# Antibody Fv variants against acylphosphatase

The target is acylphosphatase from Clupeocephala.

Target sequence: MSGGGGLCSVDFEIFGHVQGRYSYTEREGLKLGLVGWVKNTNKGTVVGQVQGPEDQVREMKVWLSKEGSPSSRITRAVFTNEHDIPRLEISGFGTRF

Starting Fv, numbered sequentially along each chain: VH: QVQLQESGPGLVKPSETLSLTCTVSGFSISSNSWHWVRQAPGKGLEWLGVIYSVGRTFYNTPFTSRLTISVDTSKNQFSLKLSSVTAADTAVYYCARSSRSGFDHWGQGTLVTVSS VL: EIVLTQSPDFQSVTPKEKVTITCRASQSVYRDLHWYQQKPDQSPKLLIKHADELASGIPSRFSGSGSGTDFTLTINSLEAEDAATYYCQQRFYLPLTFGQGTKLEIK

Computed backbone of the complex, before any changes:
């Protein structure tokens, strides 16, 4: 059964002064009704994956590329592995450590 | 096989409303996003707006007061209405499906001429 | 709104030559930049997705490159059927925008 109802998946990495941004990223993902995960890396970036309806993923990508927290400054975002999916592959949206 | 086809009057008088319908076959309109694009004779492509599967719309800035895009899921169709038309609205109008891979399916296009 | 500026607007080219078309975005669209080919009296056809991925059924003489603000479409050995107008499109920001187009003709 095809479940291709406009769902997509994208991986991201956020560069810059991003301390604490993972918790804001989780909150925004939940607010938009997306599923996925986020974590800090050893090199001081924030990485993760989001999945959901195309329009909500677009809003999330825009948010991730702009400063969404008073305590962080994003110098760039990288989005990779963007593709359609027939169904969500993740349950919920949470922080990984 | 996904196919899109535009239909509607080819001639519209100034100040009236241009109305077009895009009929989708081979795919459910309840998925993906559905777009209108136009191209004036000899000119480039101009994106007009989108309707998402949940009914949300976004219209390009010049058209926010004149454009309505709607969907009829029972007929697997989405539609465009552009009010208060002028000669500047003369163009070929295309409907298109968008996925994360881009506008991967387009209708054949239909010429709409705005003339007295 | 993101402005996409293509260069050149028009190019008359000889078959078998390499053709390069550029698209510059007014701010970063990351890799959400796509190319379409439109032959006379036809609908646009998706050519390159996500800056550098060939769409289904597109000949390998076409390639794309770039990220951020600067993107390039290359036709490595031009064939007669490649005479068309080429458009770049960004899908990162709403409203979606197209470049002004580049028309290729055969000498």
């Amino acid at each position: 059964m095809s479940g291709g109802g406009g769902l997509c998946s994208v991986d991201f990495e956020i560069f810059g002064h991003v301390q604490g941004r993972y918790s804001y990223t989780e909150r925004e993902g939940l607010k938009l009704g997306l599923v996925g995960w986020v974590k800090n890396t050893n090199k001081g970036t924030v990485v993760g994956q989001v999945q959901g309806p195309e329009d909500q993923v677009r809003e999330m990508k825009v948010w991730l590329s702009k400063e969404g927290s008073p305590s962080s400054r994003i110098t760039r975002a990288v989005f990779t592995n963007e593709h359609d999916i027939p169904r969500l592959e993740i349950s919920g949206f949470g922080t990984r450590f | 096989q996904v196919q899109l086809q535009e239909s509607g009057p080819g001639l519209v008088k100034p100040s009236e409303t241009l109305s077009l319908t895009c009929t989708v076959s081979g795919f459910s309109i309840s998925s993906n996003s559905w777009h209108w694009v136009r191209q004036a004779p000899g000119k480039g492509l101009e994106w007009l707006g989108v309707i998402y599967s949940v009914g949300r719309t976004f219209y390009n800035t010049p058209f926010t007061s004149r454009l309505t895009i709607s969907v009829d899921t029972s007929k697997n169709q989405f539609s465009l209405k552009l009010s208060s038309v002028t000669a500047a609205d003369t163009a070929v109008y295309y409907c298109a499906r968008s996925s994360r891979s881009g506008f991967d399916h387009w209708g054949q296009g239909t010429l709409v001429t705005v003339s007295s | 709104e993101i402005v996409l500026t293509q260069s050149p607007d028009f190019q008359s080219v000889t078959p078998k030559e390499k053709v390069t078309i550029t698209c510059r975005a007014s701010q970063s669209v990351y890799r959400d930049l796509h190319w379409y080919q439109q032959k006379p009296d036809q609908s646009p056809k998706l050519l390159i997705k996500h800056a550098d991925e060939l769409a289904s059924g597109i000949p390998s003489r076409f390639s794309g490159s770039g990220s951020g603000t600067d993107f390039t479409l290359t036709i490595n050995s031009l064939e007669a059927e490649d005479a068309a107008t080429y458009y770049c499109q960004q899908r990162f920001y709403l409203p979606l925008t197209f470049g002004q187009g580049t028309k290729l003709e055969i000498k």

All structures and binding effects described here are predicted by computation rather than measured.

## Light-chain Leu94Trp

Light-chain Leu94Trp enlarges a hydrophobic residue in CDR-L3. The starting Fv is the first reference (the best design so far), and it has no reliable placement on the target, so the leucine has no assignable contacts. The predicted effect is negative. The variant's placement is also uncertain, leaving no structural explanation.

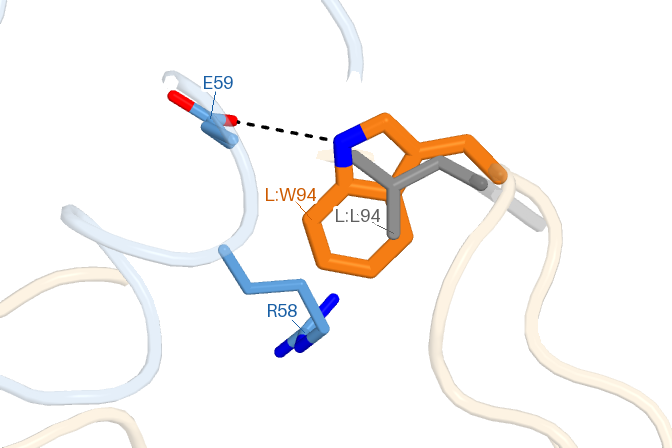
Light-chain Leu94Trp near target Arg58 and Glu59, with the old binder overlaid on the new pose, the old side chain gray, the new one orange and target residues blue. Here and below, any dashes link polar atoms that lie close in one sampled model; some don't hold up in repeat predictions, and the text doesn't count them.

## Heavy-chain Ser31Thr + Arg56Leu

This design adds a methyl group at heavy-chain Ser31 in CDR-H1 and removes the charge of heavy-chain Arg56 in CDR-H2, neither of which has defined contacts. Predicted affinity is lower. No dependable pose emerges, and the effects of the two mutations cannot be separated.

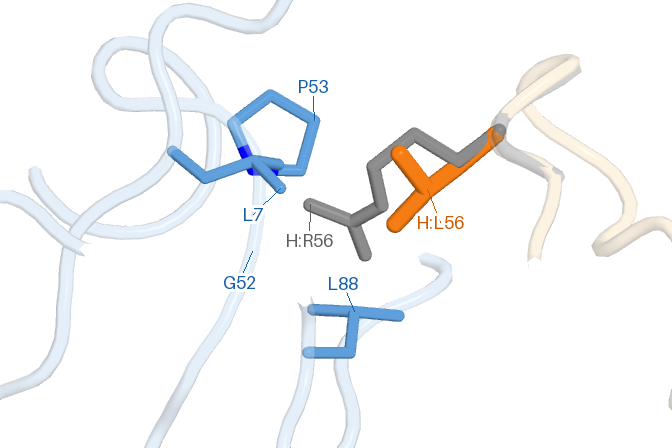
Heavy-chain Arg56Leu near target Leu7, Gly52, Pro53 and Leu88, with the old binder overlaid on the new pose.

## Light-chain Tyr30His + Leu94Trp

Light-chain Tyr30His puts a smaller, more polar ring in CDR-L1, alongside Leu94Trp in CDR-L3. The partners of both original residues are unknown. The pair is computed to be unfavorable, and the complex remains too uncertain to show why.

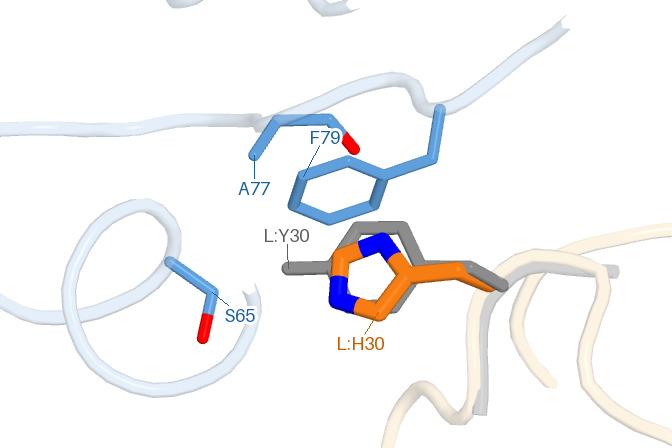
Light-chain Tyr30His with target Ser65, Ala77 and Phe79.

## Heavy-chain Arg56Ile + light-chain Asp32Leu

Aliphatic side chains replace two charged residues without assigned partners, heavy-chain Arg56 and light-chain Asp32 of CDR-L1. By the model, this design is less likely to bind than the reference. It adopts no clear orientation, so the cause is unresolved.

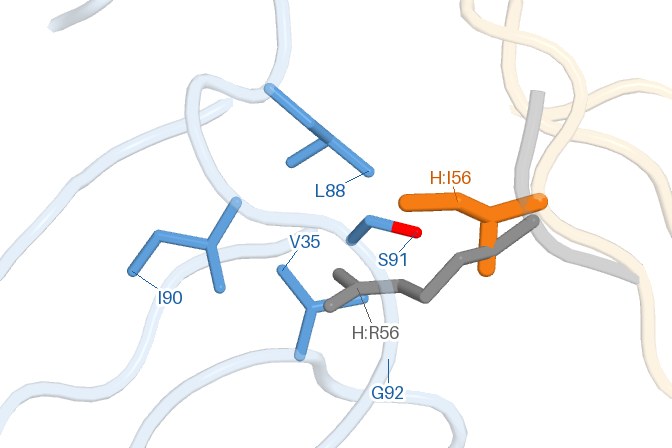
Heavy-chain Arg56Ile near target Val35, Leu88 and Ile90, with the old binder overlaid on the new pose.

## Heavy-chain Arg56Ile + light-chain Asp32Ala

Heavy-chain Arg56Ile is now paired with light-chain Asp32Ala, removing the same charges with less bulk in CDR-L1. The predicted effect is negative. Again there is no reliable pose to interpret, and neither mutation can be blamed individually.

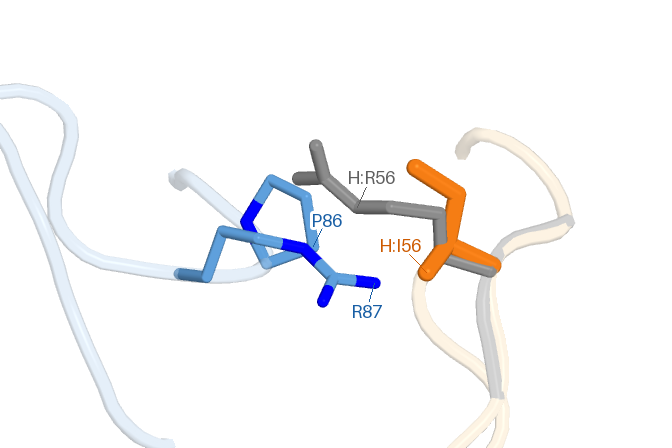
Heavy-chain Arg56Ile near target Pro86 and Arg87, with the old binder overlaid on the new pose.

## Light-chain Tyr30Trp

Light-chain Tyr30Trp gives CDR-L1 a larger aromatic side chain at a position whose contacts are undefined in the reference. This mutation is computed to be unfavorable. The uncertain structure offers no reason, and the starting Fv remains the reference.

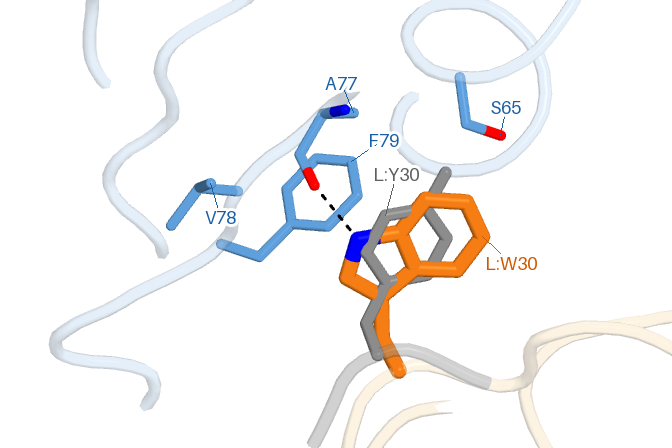
Light-chain Tyr30Trp with target Ser65, Ala77, Val78 and Phe79.

## Heavy-chain Ser99Val

In CDR-H3, heavy-chain Ser99Val exchanges a small polar residue with no assignable contacts for a branched nonpolar one. Predicted affinity is much higher, and this design becomes the reference.

The Fv now has a defined pose, yet the valine only grazes target Glu54. That contact seems too slight to account for the gain. Valine may instead restrict the shape of CDR-H3 and help position neighboring heavy-chain Arg100.

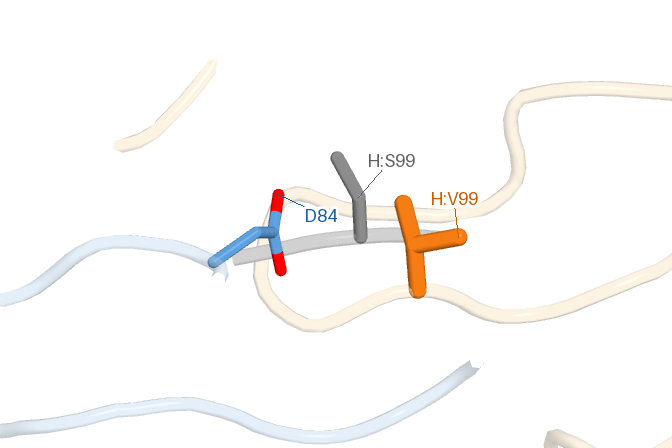
Heavy-chain Ser99Val with target Asp84.

## Heavy-chain Arg100Leu

Heavy-chain Arg100Leu alters a CDR-H3 residue that lies against target Cys8, Glu82 and His83 and hydrogen-bonds to the Glu82 backbone. The model rates the design as less likely to bind.

Leucine keeps those packing partners and makes a backbone hydrogen bond to target Asp84, but the bond to Glu82 is gone. The salt bridge between heavy-chain Arg56 and target Glu59 also disappears, as do the contact of light-chain His50 with target Glu82 and the backbone hydrogen bond of light-chain Phe92 to target Arg58. Arginine's polar tip probably anchors the Fv in a way that packing alone cannot.

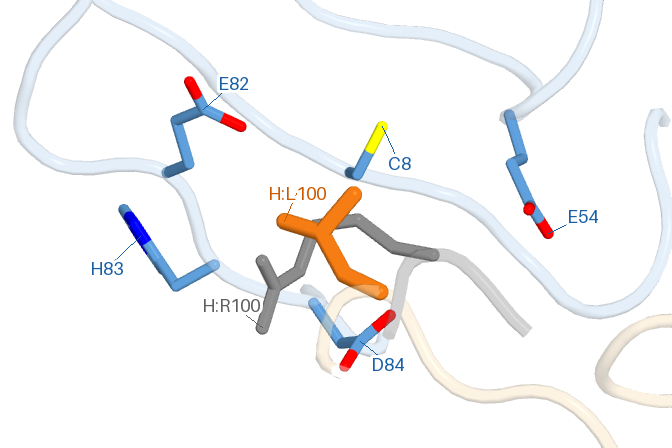
Heavy-chain Arg100Leu with target Cys8, Glu54, Glu82, His83 and Asp84.

## Heavy-chain Arg56Gly

Heavy-chain Arg56Gly removes the CDR-H2 side chain that forms salt bridges with Asp55 and Glu59 on a target helix. The predicted effect is strongly negative. The Fv can no longer be placed reliably, which suggests that charge pairing with this acidic patch helps hold it. Glycine may also loosen the loop.

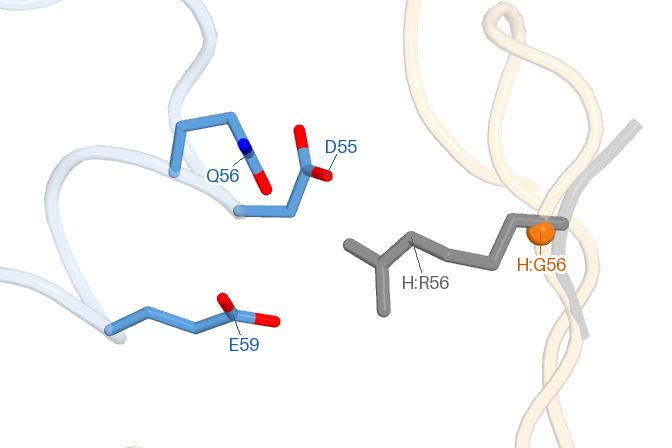
Heavy-chain Arg56Gly overlaid on the reference pose, with target Asp55, Gln56 and Glu59.

## Light-chain His50Tyr

Light-chain His50Tyr lengthens a CDR-L2 residue that rests against target Glu82. Predicted affinity is lower than that of the reference.

Tyrosine retains the contact and adds a hydrogen bond to the same glutamate. Meanwhile, target Arg58 gains a hydrogen bond with heavy-chain Tyr52 and loses its backbone hydrogen bond with light-chain Phe92. The larger ring may disturb the surrounding fit, although the contacts do not clearly explain the result.

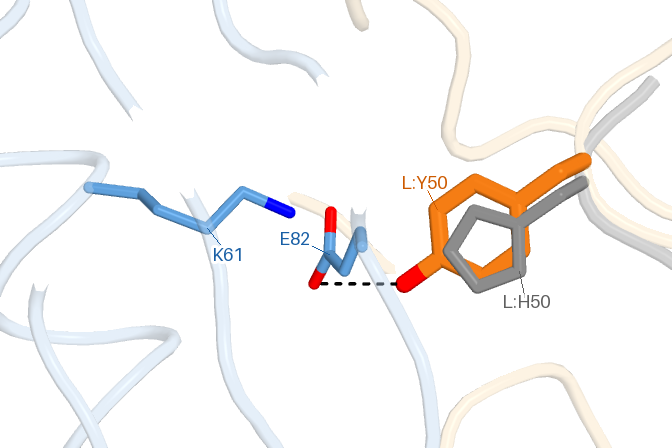
Light-chain His50Tyr with target Lys61 and Glu82.

## Light-chain Tyr30Lys

Light-chain Tyr30Lys places a flexible, charged side chain where the tyrosine ring covers target Ser65, Ala77 and Phe79. This design is far less likely to bind, by the model, and its orientation becomes uncertain. Lysine presumably lacks the broad, flat surface that suits this largely nonpolar patch.

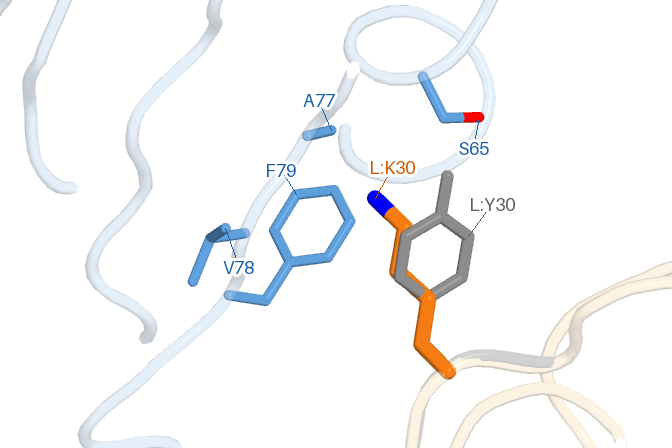
Light-chain Tyr30Lys overlaid on the reference pose, with target Ser65, Ala77, Val78 and Phe79.

## Heavy-chain Ser31Thr + light-chain Phe92Glu

Heavy-chain Ser31Thr changes a residue touching target Gly5. Light-chain Phe92Glu replaces a CDR-L3 residue that sits against target Lys61, Val62 and Phe79 and has a backbone hydrogen bond to target Arg58. Together they are computed to be highly unfavorable.

No trustworthy pose remains. A carboxylate beside the target's valine and phenylalanine is a plausible cause, but neither mutation is tested alone.

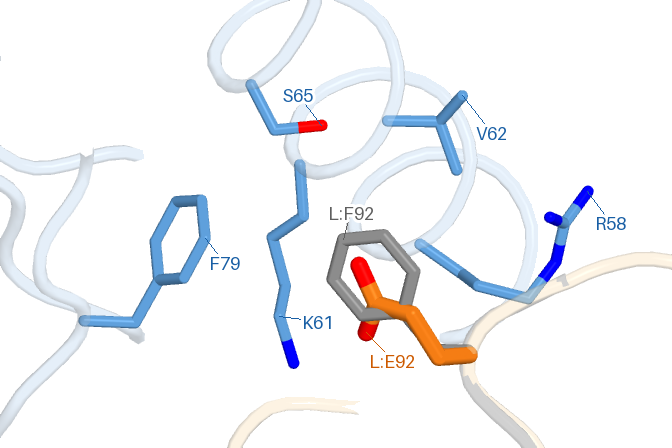
Light-chain Phe92Glu overlaid on the reference pose, with target Arg58, Lys61, Val62, Ser65 and Phe79.

## Heavy-chain Ile29Val + Phe58Lys

Heavy-chain Ile29Val shortens a CDR-H1 side chain, while Phe58Lys adds a positive charge to CDR-H2. Neither original residue contacts the target consistently. The predicted effect is positive, and both mutations join Ser99Val in the reference.

The new valine has no stable target contact, and the lysine only brushes target Glu59. Heavy-chain Tyr52 gains packing and a hydrogen bond with that glutamate, and heavy-chain Ser33 switches its hydrogen bond from target Glu54 to Asp55. Heavy-chain Ser31 leaves target Gly5, and heavy-chain Arg56 loses its salt bridge to target Asp55. Extra positive charge near the acidic helix may help, though the gain belongs to the pair.

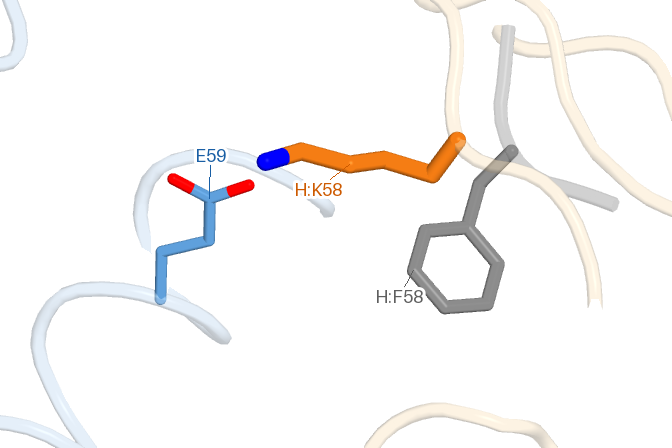
Heavy-chain Phe58Lys with target Glu59.

## Light-chain Tyr30Leu

Light-chain Tyr30Leu substitutes a smaller aliphatic group for the ring that still spans target Ser65, Ala77 and Phe79. Predicted affinity is much lower.

Of these, leucine reaches only Phe79. Light-chain His50 also loses the packing and hydrogen bond it has with target Glu82 in the current reference. Light-chain Arg91 gains a backbone hydrogen bond to target Arg58, and light-chain Asp32 no longer crowds the like-charged Glu82, but these changes apparently do not compensate. Given the histidine, tryptophan and lysine results, the site seems to favor tyrosine's particular size and shape.

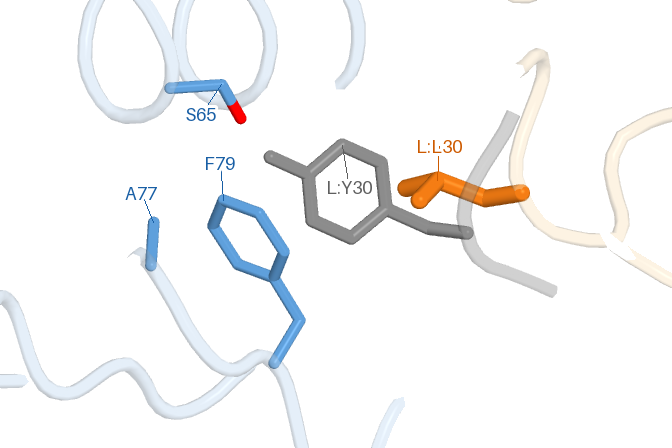
Light-chain Tyr30Leu with target Ser65, Ala77 and Phe79.

## Heavy-chain Gly102Ala

Heavy-chain Gly102Ala adds a methyl group at a CDR-H3 position with no persistent target contact. The mutation is computed to be favorable and is carried into the reference.

Alanine has no persistent contact either, but the pose shifts. Heavy-chain Ser53 now hydrogen-bonds to the backbone of target Gly5, and heavy-chain Val54 meets target Pro53. Heavy-chain Ser33 returns from target Asp55 to Glu54, while heavy-chain Tyr52 releases target Glu59. The benefit is probably indirect, perhaps through a stiffer CDR-H3.

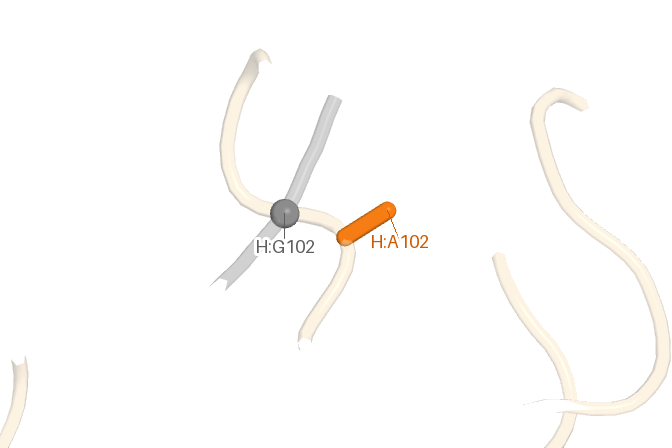
Heavy-chain Gly102Ala, with no target residue near enough to be drawn.

## Heavy-chain Val99Arg

Heavy-chain Val99Arg introduces a long, basic side chain where valine makes only marginal contact with target Glu54 and Asp84. The predicted effect is strongly negative, so valine is retained.

Arginine forms a salt bridge with target Asp84, but heavy-chain Val54 loses its contact with target Pro53. Since valine outperforms both serine and arginine, a compact nonpolar residue that supports the loop may matter more here than a direct polar interaction.

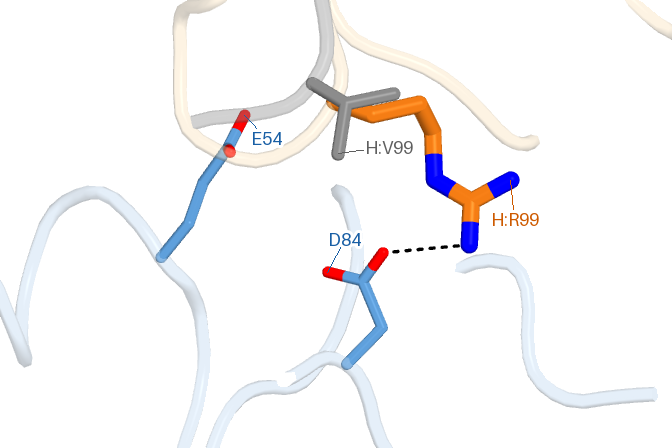
Heavy-chain Val99Arg with target Glu54 and Asp84.

## Heavy-chain Ile29Val + Phe58Lys + Ser99Val + Gly102Ala

The best design overall combines these four heavy-chain mutations with the original light chain. Its predicted affinity is much higher than that of the starting Fv, and its interface is modelled with confidence.

Final sequence: VH: QVQLQESGPGLVKPSETLSLTCTVSGFSVSSNSWHWVRQAPGKGLEWLGVIYSVGRTKYNTPFTSRLTISVDTSKNQFSLKLSSVTAADTAVYYCARSVRSAFDHWGQGTLVTVSS VL: EIVLTQSPDFQSVTPKEKVTITCRASQSVYRDLHWYQQKPDQSPKLLIKHADELASGIPSRFSGSGSGTDFTLTINSLEAEDAATYYCQQRFYLPLTFGQGTKLEIK

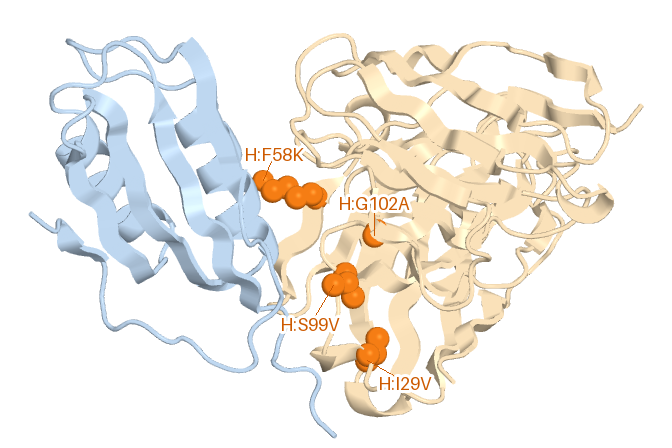
The whole final complex, with the target pale blue, the binder pale orange and side chains that differ from the start as orange spheres.

The predictions favor basic residues facing the target's acidic patches. Heavy-chain Arg56 pairs with target Asp55, while heavy-chain Arg100 pairs with target Asp84 and lies along Cys8, Glu82 and His83. Heavy-chain Ser33, Tyr52, Ser53 and Val54 add hydrogen bonds and packing around target Gly5 and Pro53 to Asp55, although no design tests them.

Around target Phe79, the model favors aromatic rings: tyrosine at light-chain position 30 and, less certainly, phenylalanine at position 92. Light-chain Tyr93 and Leu94 extend the packing to target Val62, Lys66 and Arg58. Light-chain Asp32 and Arg91 form salt bridges with target Lys61 and Glu82, respectively. Within CDR-H3, valine at heavy-chain position 99 and alanine at 102 are preferred despite making little or no target contact.

The predictions argue against removing either of the two heavy-chain arginines, replacing light-chain Tyr30, or placing charge against the nonpolar patch. They also caution against enlarging a side chain merely to gain a hydrogen bond or salt bridge, since contacts elsewhere can be lost in exchange.